Client: My target is a DUF7147 domain-containing protein from Bacillales: MPQQFIELGEGYGDVYELLEIIKTNQERFHQAFILTSTKEDKKVISLAVAFKPVGESKFMPIYICREGIPYHDEQPTKRQKMFEAQIEQLDRKAVVVEIKHSSIFSESKLFYQYLIGILRLNNYIPALA

My starting nanobody, numbered sequentially, is: QVQLVESGGGVVQTGDSLMLSCTVSGHIDSNSAIGWFRQTPRKQREFVAAINWRFGLAIYGNSVKGRFTVSRDNAKNMVYLRMNSLKPEDTAVYFCAVSSGGRFKSRKPEGYVYWGQGTQVTVSS

Backbone model:
Amino acid sequence: MPQQFIELGEGYGDVYELLEIIKTNQERFHQAFILTSTKEDKKVISLAVAFKPVGESKFMPIYICREGIPYHDEQPTKRQKMFEAQIEQLDRKAVVVEIKHSSIFSESKLFYQYLIGILRLNNYIPALA
Amino acid sequence: QVQLVESGGGVVQTGDSLMLSCTVSGHIDSNSAIGWFRQTPRKQREFVAAINWRFGLAIYGNSVKGRFTVSRDNAKNMVYLRMNSLKPEDTAVYFCAVSSGGRFKSRKPEGYVYWGQGTQVTVSS
Repeated sequence: MPQQFIELGEGYGDVYELLEIIKTNQERFHQAFILTSTKEDKKVISLAVAFKPVGESKFMPIYICREGIPYHDEQPTKRQKMFEAQIEQLDRKAVVVEIKHSSIFSESKLFYQYLIGILRLNNYIPALA
Repeated sequence: QVQLVESGGGVVQTGDSLMLSCTVSGHIDSNSAIGWFRQTPRKQREFVAAINWRFGLAIYGNSVKGRFTVSRDNAKNMVYLRMNSLKPEDTAVYFCAVSSGGRFKSRKPEGYVYWGQGTQVTVSS
């Protein structure tokens, strides 16, 4: 099954858009991700959610807020806590995956192809047939 | 070039249902959202609902959650807003709009590049 990433942005405000999409479309939820990466020696996270396709759509959409939230093991940011809480309301848990930072890729398309590969290899999203 | 035409507005009673339609002509990017906004004379446009054109994922404004449903029919190039349990507070001009298809805030009018002319909905007590 092919996947398509839909960028919401890189800032804290973009997480609110992601949370609303999750809340409104709970029945289509597939998997939630906390994608950790390193930027200039600091850990940051991207938050993403994959949804089931509808009807005759051939693509699984994955909404992402890219690399704008600092990562802390002991004290998650407000945005990370809100994301995790929203996923817990579905009786689900976000999976944590370590990834390369988008800046090492020459263009966004290559970064998202890389992410799809990682998530498929871990069986978090369906592979192609 | 995208053109949007709303229809289905009218005068109804409190508690009634009404369905608005938005006919979309032109090319719509797969990442585009079709949004519904409403406006009363002295207020800024209020976000009502939006639906992603390709994937059908919907979001709603807080004042309409549980009462309104947005849907789309790609084959007919139509987006619908079914409004149930209407209240006098729902009285407004309703607009449909299409987003740019890039990175956007689907709840904000600034994320929408093409707008319809609007259709009046009046809810009597």

Consultant: The structures and outcomes that follow are a model's predictions, plausible but unmeasured.

Client: Is changing the nanobody's leucine 57 to phenylalanine and arginine 103 to tyrosine harmful or helpful?

Consultant: Very harmful, the model predicts. Leu57 in CDR2 nestles among the target's Asn25, Arg28, Phe51, Pro61 and Tyr63, while Arg103 in CDR3 forms a salt bridge with its Glu7. The candidate has no reliable placement, so crowding and lost charge pairing are only possible explanations.

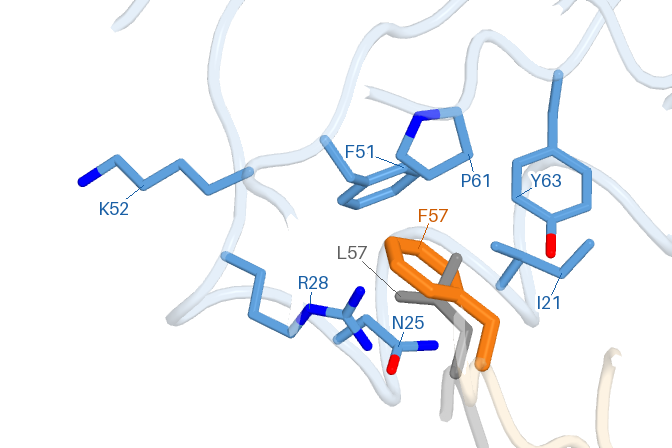
Leucine 57 to phenylalanine near Phe51, Pro61 and Tyr63, with the old side chain gray, the new orange and target residues blue. The close-ups each come from a single predicted structure, whose polar contacts are dashed; some don't hold up in repeat predictions, and the text doesn't count them.

Client: Tell me if phenylalanine 55 to tyrosine, lysine 105 to leucine and arginine 107 to lysine compromise binding.

Consultant: Yes, predicted binding suffers badly, and the model cannot settle on a pose. Originally, Phe55 lies against the target's Ile6, Phe59 and Pro61, while Lys105 and Arg107 pair with its Asp14 and Glu20. Leucine cannot make a salt bridge, which may contribute.

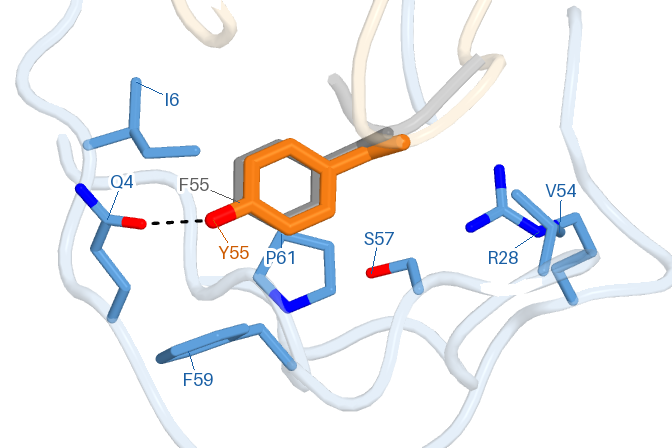
Phenylalanine 55 to tyrosine, beside target Gln4, Ile6, Phe59 and Pro61.

Client: Can leucine 57 to isoleucine, alanine 58 to isoleucine and lysine 105 to arginine out-bind the starting design?

Consultant: Yes, by prediction, making this the current lead. Ile57 still touches the target's Asn25, Phe51 and Tyr63. Ile58 keeps the backbone hydrogen bond to target Asn25 and adds packing on Thr24, a plausible gain. Arg105 preserves the bridge to Asp14, although Arg107 loses its own to Glu20.

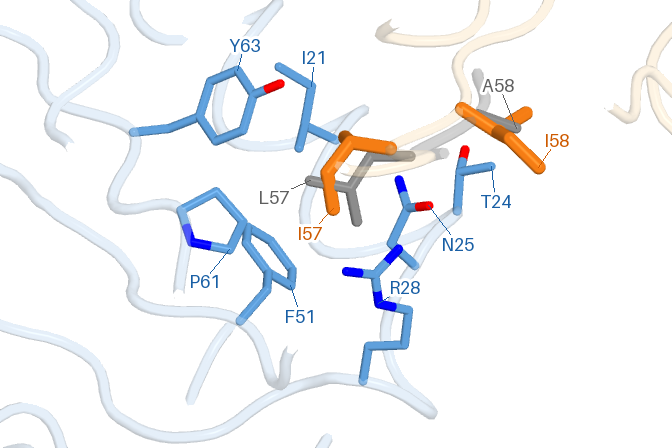
Leucine 57 and alanine 58 to isoleucine, near target Thr24, Asn25 and Phe51.

Client: Do arginine 54 to tryptophan and arginine 103 to aspartate harm or help?

Consultant: They are expected to harm. In the current lead, Arg54 rests on the target's Phe59, and Arg103 on its Leu8 and Gly9. Tryptophan only grazes the surface, and aspartate finds no lasting partner, perhaps repelled by target Glu7.

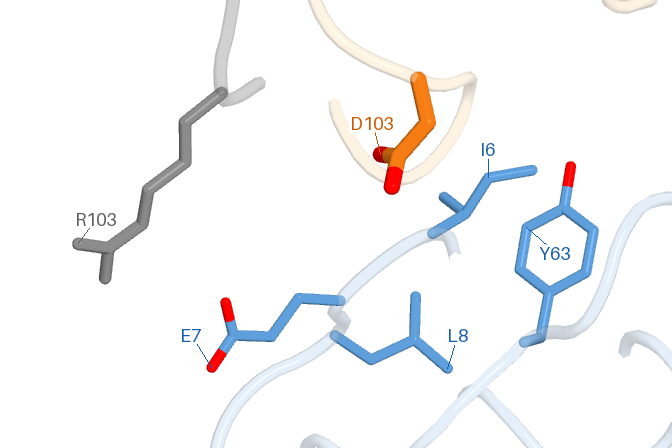
Arginine 103 to aspartate near target Glu7 and Leu8, with the old binder overlaid on the new pose.

Client: Tell me whether phenylalanine 55 to methionine with glycine 56 to alanine weakens binding.

Consultant: It does, in the model. Both positions keep backbone hydrogen bonds to the target's Arg28, but Met55 gives up the ring's contacts with Ile6 and Phe59. The nanobody's Phe104 now reaches target Ile6, apparently without compensating.

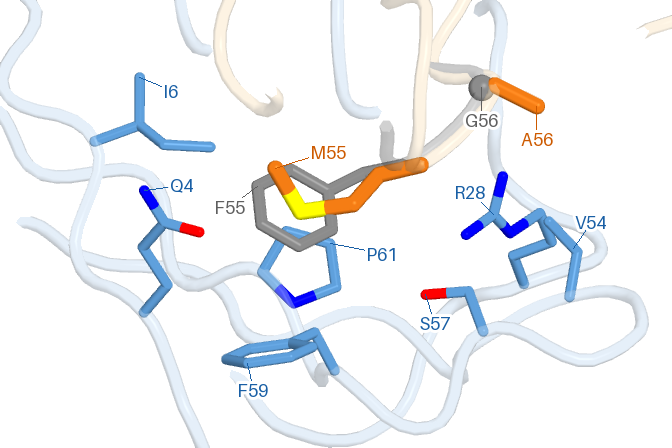
Phenylalanine 55 to methionine and glycine 56 to alanine, near target Ile6, Arg28 and Phe59.

Client: Can glycine 56 to tyrosine with isoleucine 58 to tryptophan beat the current lead?

Consultant: No, it is predicted to fall far short. The backbone bonds to the target's Arg28 and Asn25 survive, as does packing on Thr24, so the contacts don't explain it. The bulky rings might strain CDR2.

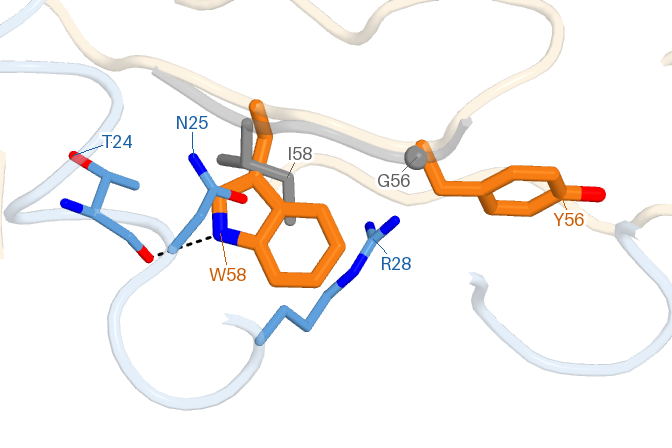
Glycine 56 to tyrosine and isoleucine 58 to tryptophan, beside target Thr24, Asn25 and Arg28.

Client: Are phenylalanine 55 to glycine and phenylalanine 104 to tyrosine harmful or helpful?

Consultant: Helpful, the predictions suggest, and this becomes the current lead. Gly55 sheds the ring's packing but keeps its backbone bond to the target's Arg28. Where Phe104 merely brushed the target, Tyr104 settles against Ile6, Leu8, Ile21 and Tyr63, hydrogen-bonds to Glu17 and pairs backbone to backbone with Glu7. Removing one ring may make room for the other.

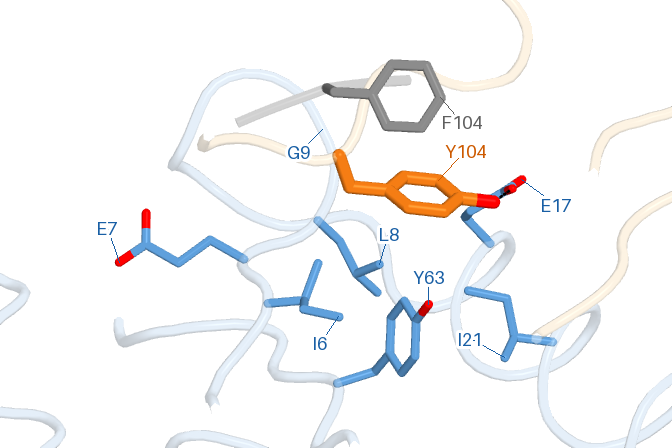
Phenylalanine 104 to tyrosine, among target Ile6, Glu7, Glu17 and Ile21.

Client: Tell me if asparagine 52 to glutamine and serine 106 to methionine compromise binding.

Consultant: Yes, modelled binding weakens. Gln52, like the asparagine, only skims the target. Met106 gains a backbone bond to the target's Glu17, which serine lacked, but Tyr104 loses hold of Glu17 and Leu8, possibly a poor trade.

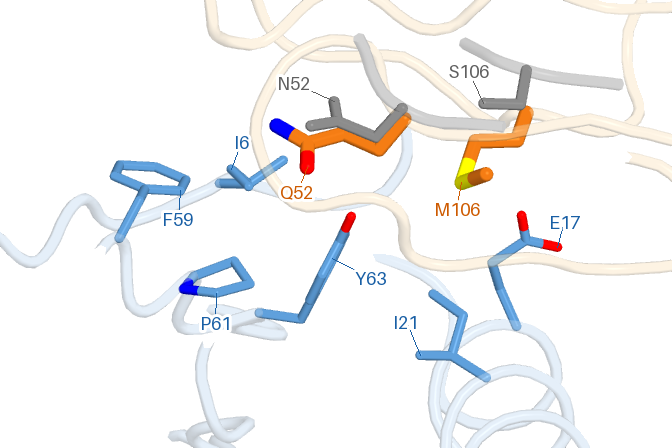
Asparagine 52 to glutamine and serine 106 to methionine, near target Glu17, Ile21 and Tyr63.

Client: Can glycine 56 to serine with isoleucine 57 to tyrosine out-bind the current lead?

Consultant: No, it trails far behind in prediction, with no dependable pose. Gly56 bonds to the target's Arg28, and Ile57 fits against its Phe51, Pro61 and Tyr63. Both candidates with a ring at 57 fare this way, suggesting limited room, though each carries another mutation.

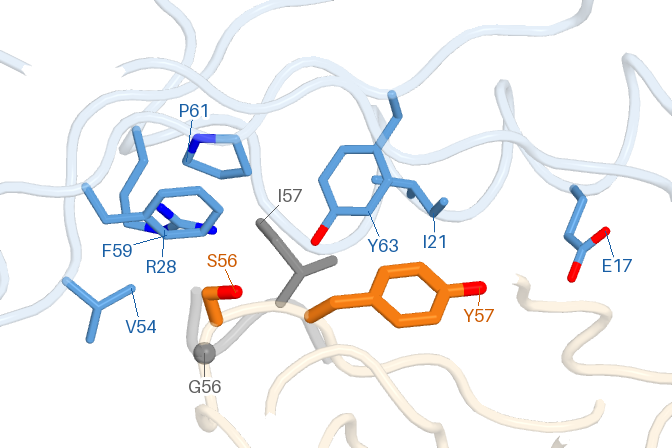
Glycine 56 to serine and isoleucine 57 to tyrosine, near target Arg28, Pro61 and Tyr63.

Client: Do asparagine 52 to glutamine, arginine 54 to glycine and serine 99 to threonine harm or help?

Consultant: They harm considerably, by the model's estimate. Gln52 again makes only glancing contact, and position 99 has no steady partner either way. Gly54 largely releases the target's Phe59, which the nanobody's Ser30 picks up, and Tyr104 stops packing on target Glu17. These small shifts hardly explain the drop.

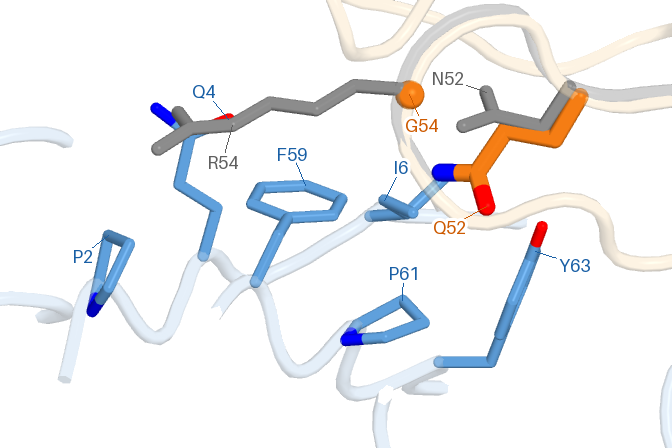
Asparagine 52 to glutamine and arginine 54 to glycine, near target Phe59 and Tyr63.

Client: Tell me whether isoleucine 58 to leucine with arginine 107 to histidine undermines binding.

Consultant: Severely, according to the prediction. Leu58 loses the target's Thr24, and the shorter, mostly neutral His107 drops the salt bridge Arg107 now makes with Glu17. Ser106 gains hydrogen bonds to that glutamate, but Tyr104 loses its own, along with packing on target Ile21.

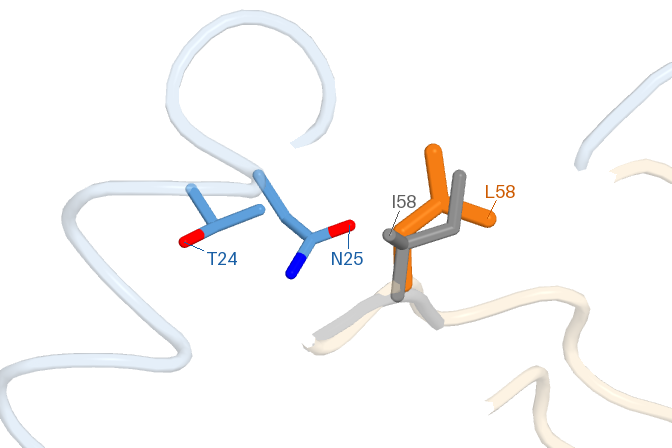
Isoleucine 58 to leucine, beside target Thr24 and Asn25.

Client: Can arginine 54 to isoleucine, arginine 103 to asparagine and tyrosine 104 to valine overtake the current lead?

Consultant: No, expected binding is much weaker. Ile54 still rests on the target's Phe59, and position 103 remains loosely engaged. Val104, however, forfeits the tyrosine's packing and hydrogen bonds, including the backbone link to target Glu7, a likely cost.

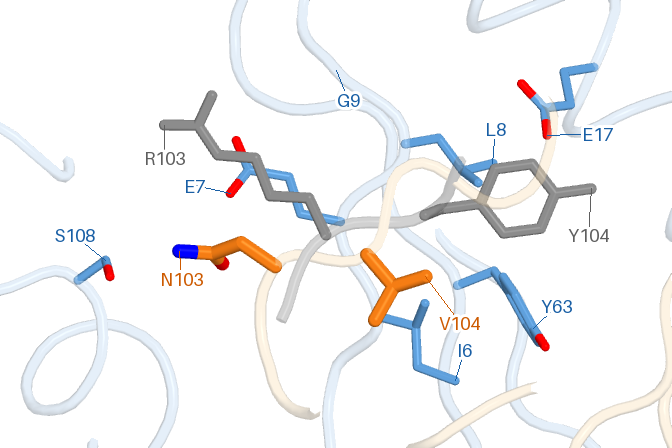
Tyrosine 104 to valine and arginine 103 to asparagine, near target Ile6, Glu7 and Glu17.

Client: Are glycine 55 to tyrosine, arginine 103 to methionine and tyrosine 104 to methionine harmful or helpful?

Consultant: Strongly harmful, the model suggests. Tyr55 restores packing on the target's Ile6, Phe59 and Pro61 and hydrogen-bonds to Gln4. But Met103 has no stable contact, and Met104 touches only target Leu8 and Gly9, losing the Glu7 backbone link. Gains in CDR2 seemingly cannot offset this.

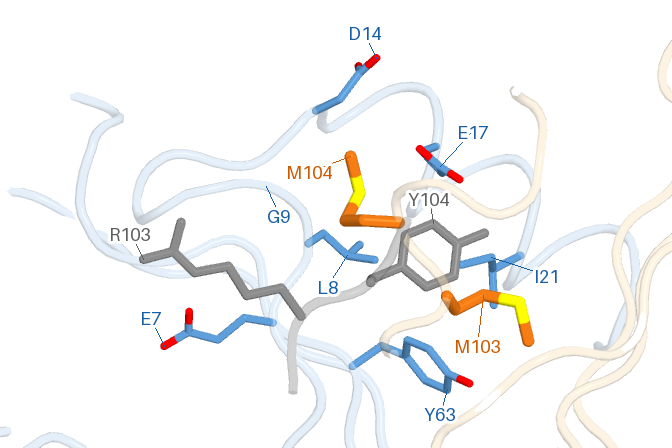
Tyrosine 104 and arginine 103 to methionine, near target Glu7, Leu8 and Gly9.

Client: Tell me if tyrosine 104 to asparagine and lysine 108 to tyrosine compromise binding.

Consultant: No, predicted binding is about level, though the current lead stays. Position 108 contributes little either way. Asn104 loses the target's Glu17, Ile21 and Tyr63 but keeps Ile6, Leu8 and the Glu7 backbone link, which may matter more than the ring. Ser30 and Asn31 in CDR1 also gain contacts with target Gln4.

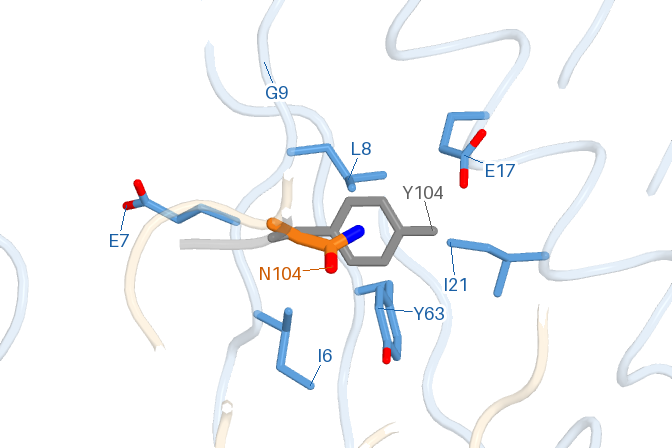
Tyrosine 104 to asparagine, near target Ile6, Glu7 and Leu8.

Client: Can arginine 54 to glycine with serine 106 to methionine out-bind the current lead?

Consultant: Yes, in the model, and it takes over. Met106 bonds to the target's Glu17 through its backbone and now also packs on Ile21 and Tyr63, a good hydrophobic match. As Gly54 eases off target Phe59, Ser30 covers it. Both mutations appeared in weaker candidates alongside Gln52, so either that glutamine hurt or these two work best together.

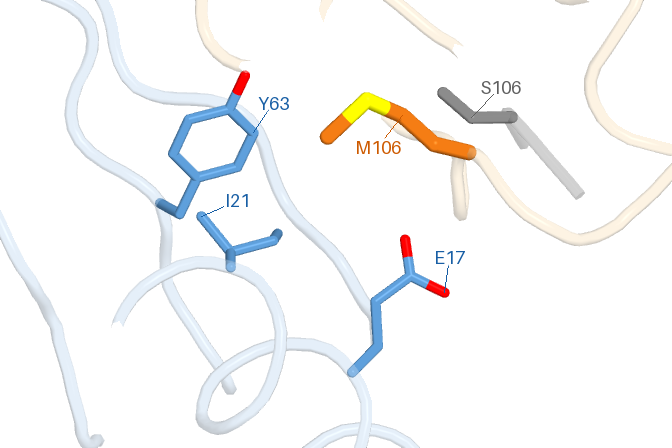
Serine 106 to methionine, beside target Glu17, Ile21 and Tyr63.

Client: Do serine 30 to threonine and arginine 107 to serine harm or help?

Consultant: Neither, the model indicates, so they aren't kept. Thr30 touches the target's Phe59 just as serine does. Ser107 trades arginine's packing on target Glu20 for hydrogen bonds to Glu17, seemingly an even exchange.

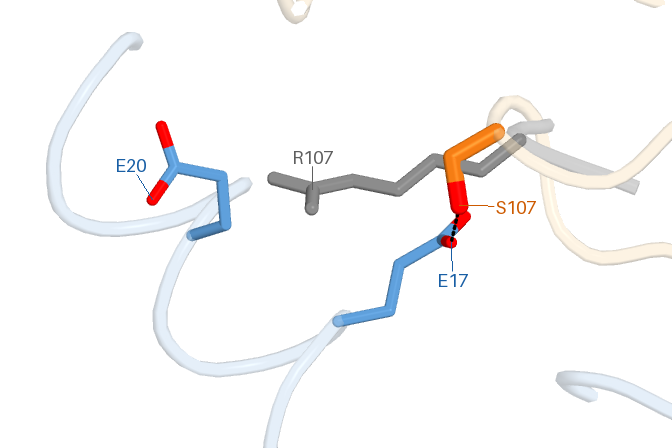
Arginine 107 to serine, near target Glu17 and Glu20.

Client: Tell me whether glycine 102 to arginine with arginine 107 to serine weakens binding.

Consultant: No, expected binding holds about steady, and the current lead remains. Arg102 keeps glycine's bond to the target's Glu7, which needs only backbone atoms. Ser107 makes the same exchange as before, while Asn31 loses its hydrogen bond to target Gln4.

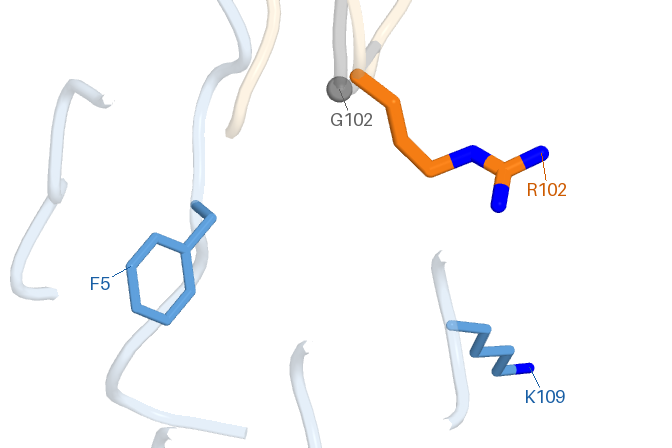
Glycine 102 to arginine, with target Phe5 and Lys109.

Client: Which design is best overall?

Consultant: The current lead, carrying Gly54, Gly55, Ile57, Ile58, Tyr104, Arg105 and Met106. It has a confidently modelled interface and is predicted to bind far better than the start: QVQLVESGGGVVQTGDSLMLSCTVSGHIDSNSAIGWFRQTPRKQREFVAAINWGGGIIIYGNSVKGRFTVSRDNAKNMVYLRMNSLKPEDTAVYFCAVSSGGRYRMRKPEGYVYWGQGTQVTVSS

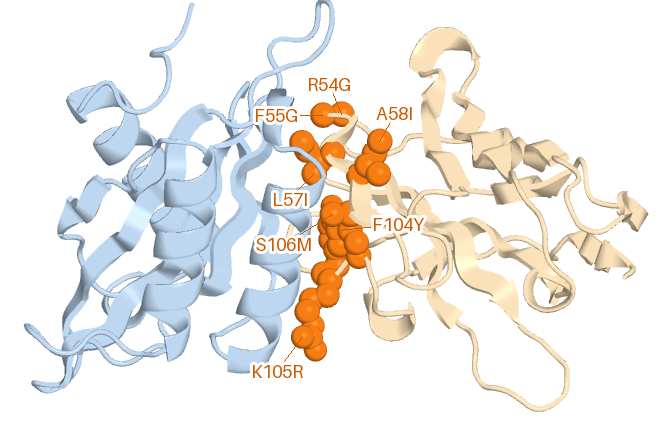
The final complex, target pale blue and nanobody pale orange, with side chains changed from the start as orange spheres.

Client: What does this target want from a binder?

Consultant: In CDR3, the predictions favor backbone pairing from positions 102 and 104 to the target's Glu7, with tyrosine, or possibly asparagine, at 104 against Ile6. They favor a positive charge at 105 for target Asp14, methionine at 106 for Ile21 and Tyr63, and keeping Arg103 near Glu7. Position 107 tolerates arginine or serine.

In CDR2, they favor glycines at 54 to 56 and isoleucines at 57 and 58, with Ile57 against the target's Phe51 and Tyr63 and backbone bonds to its Asn25 and Arg28. The unchanged Ile59, Tyr60 and Lys65 hold the target's helix at Ile21, Thr24 and Glu20, respectively.

They disfavor aromatic rings at 56 to 58, glutamine at 52, aspartate at 103, and valine or methionine at 104. Because mutations always come in groups here, each preference remains an inference.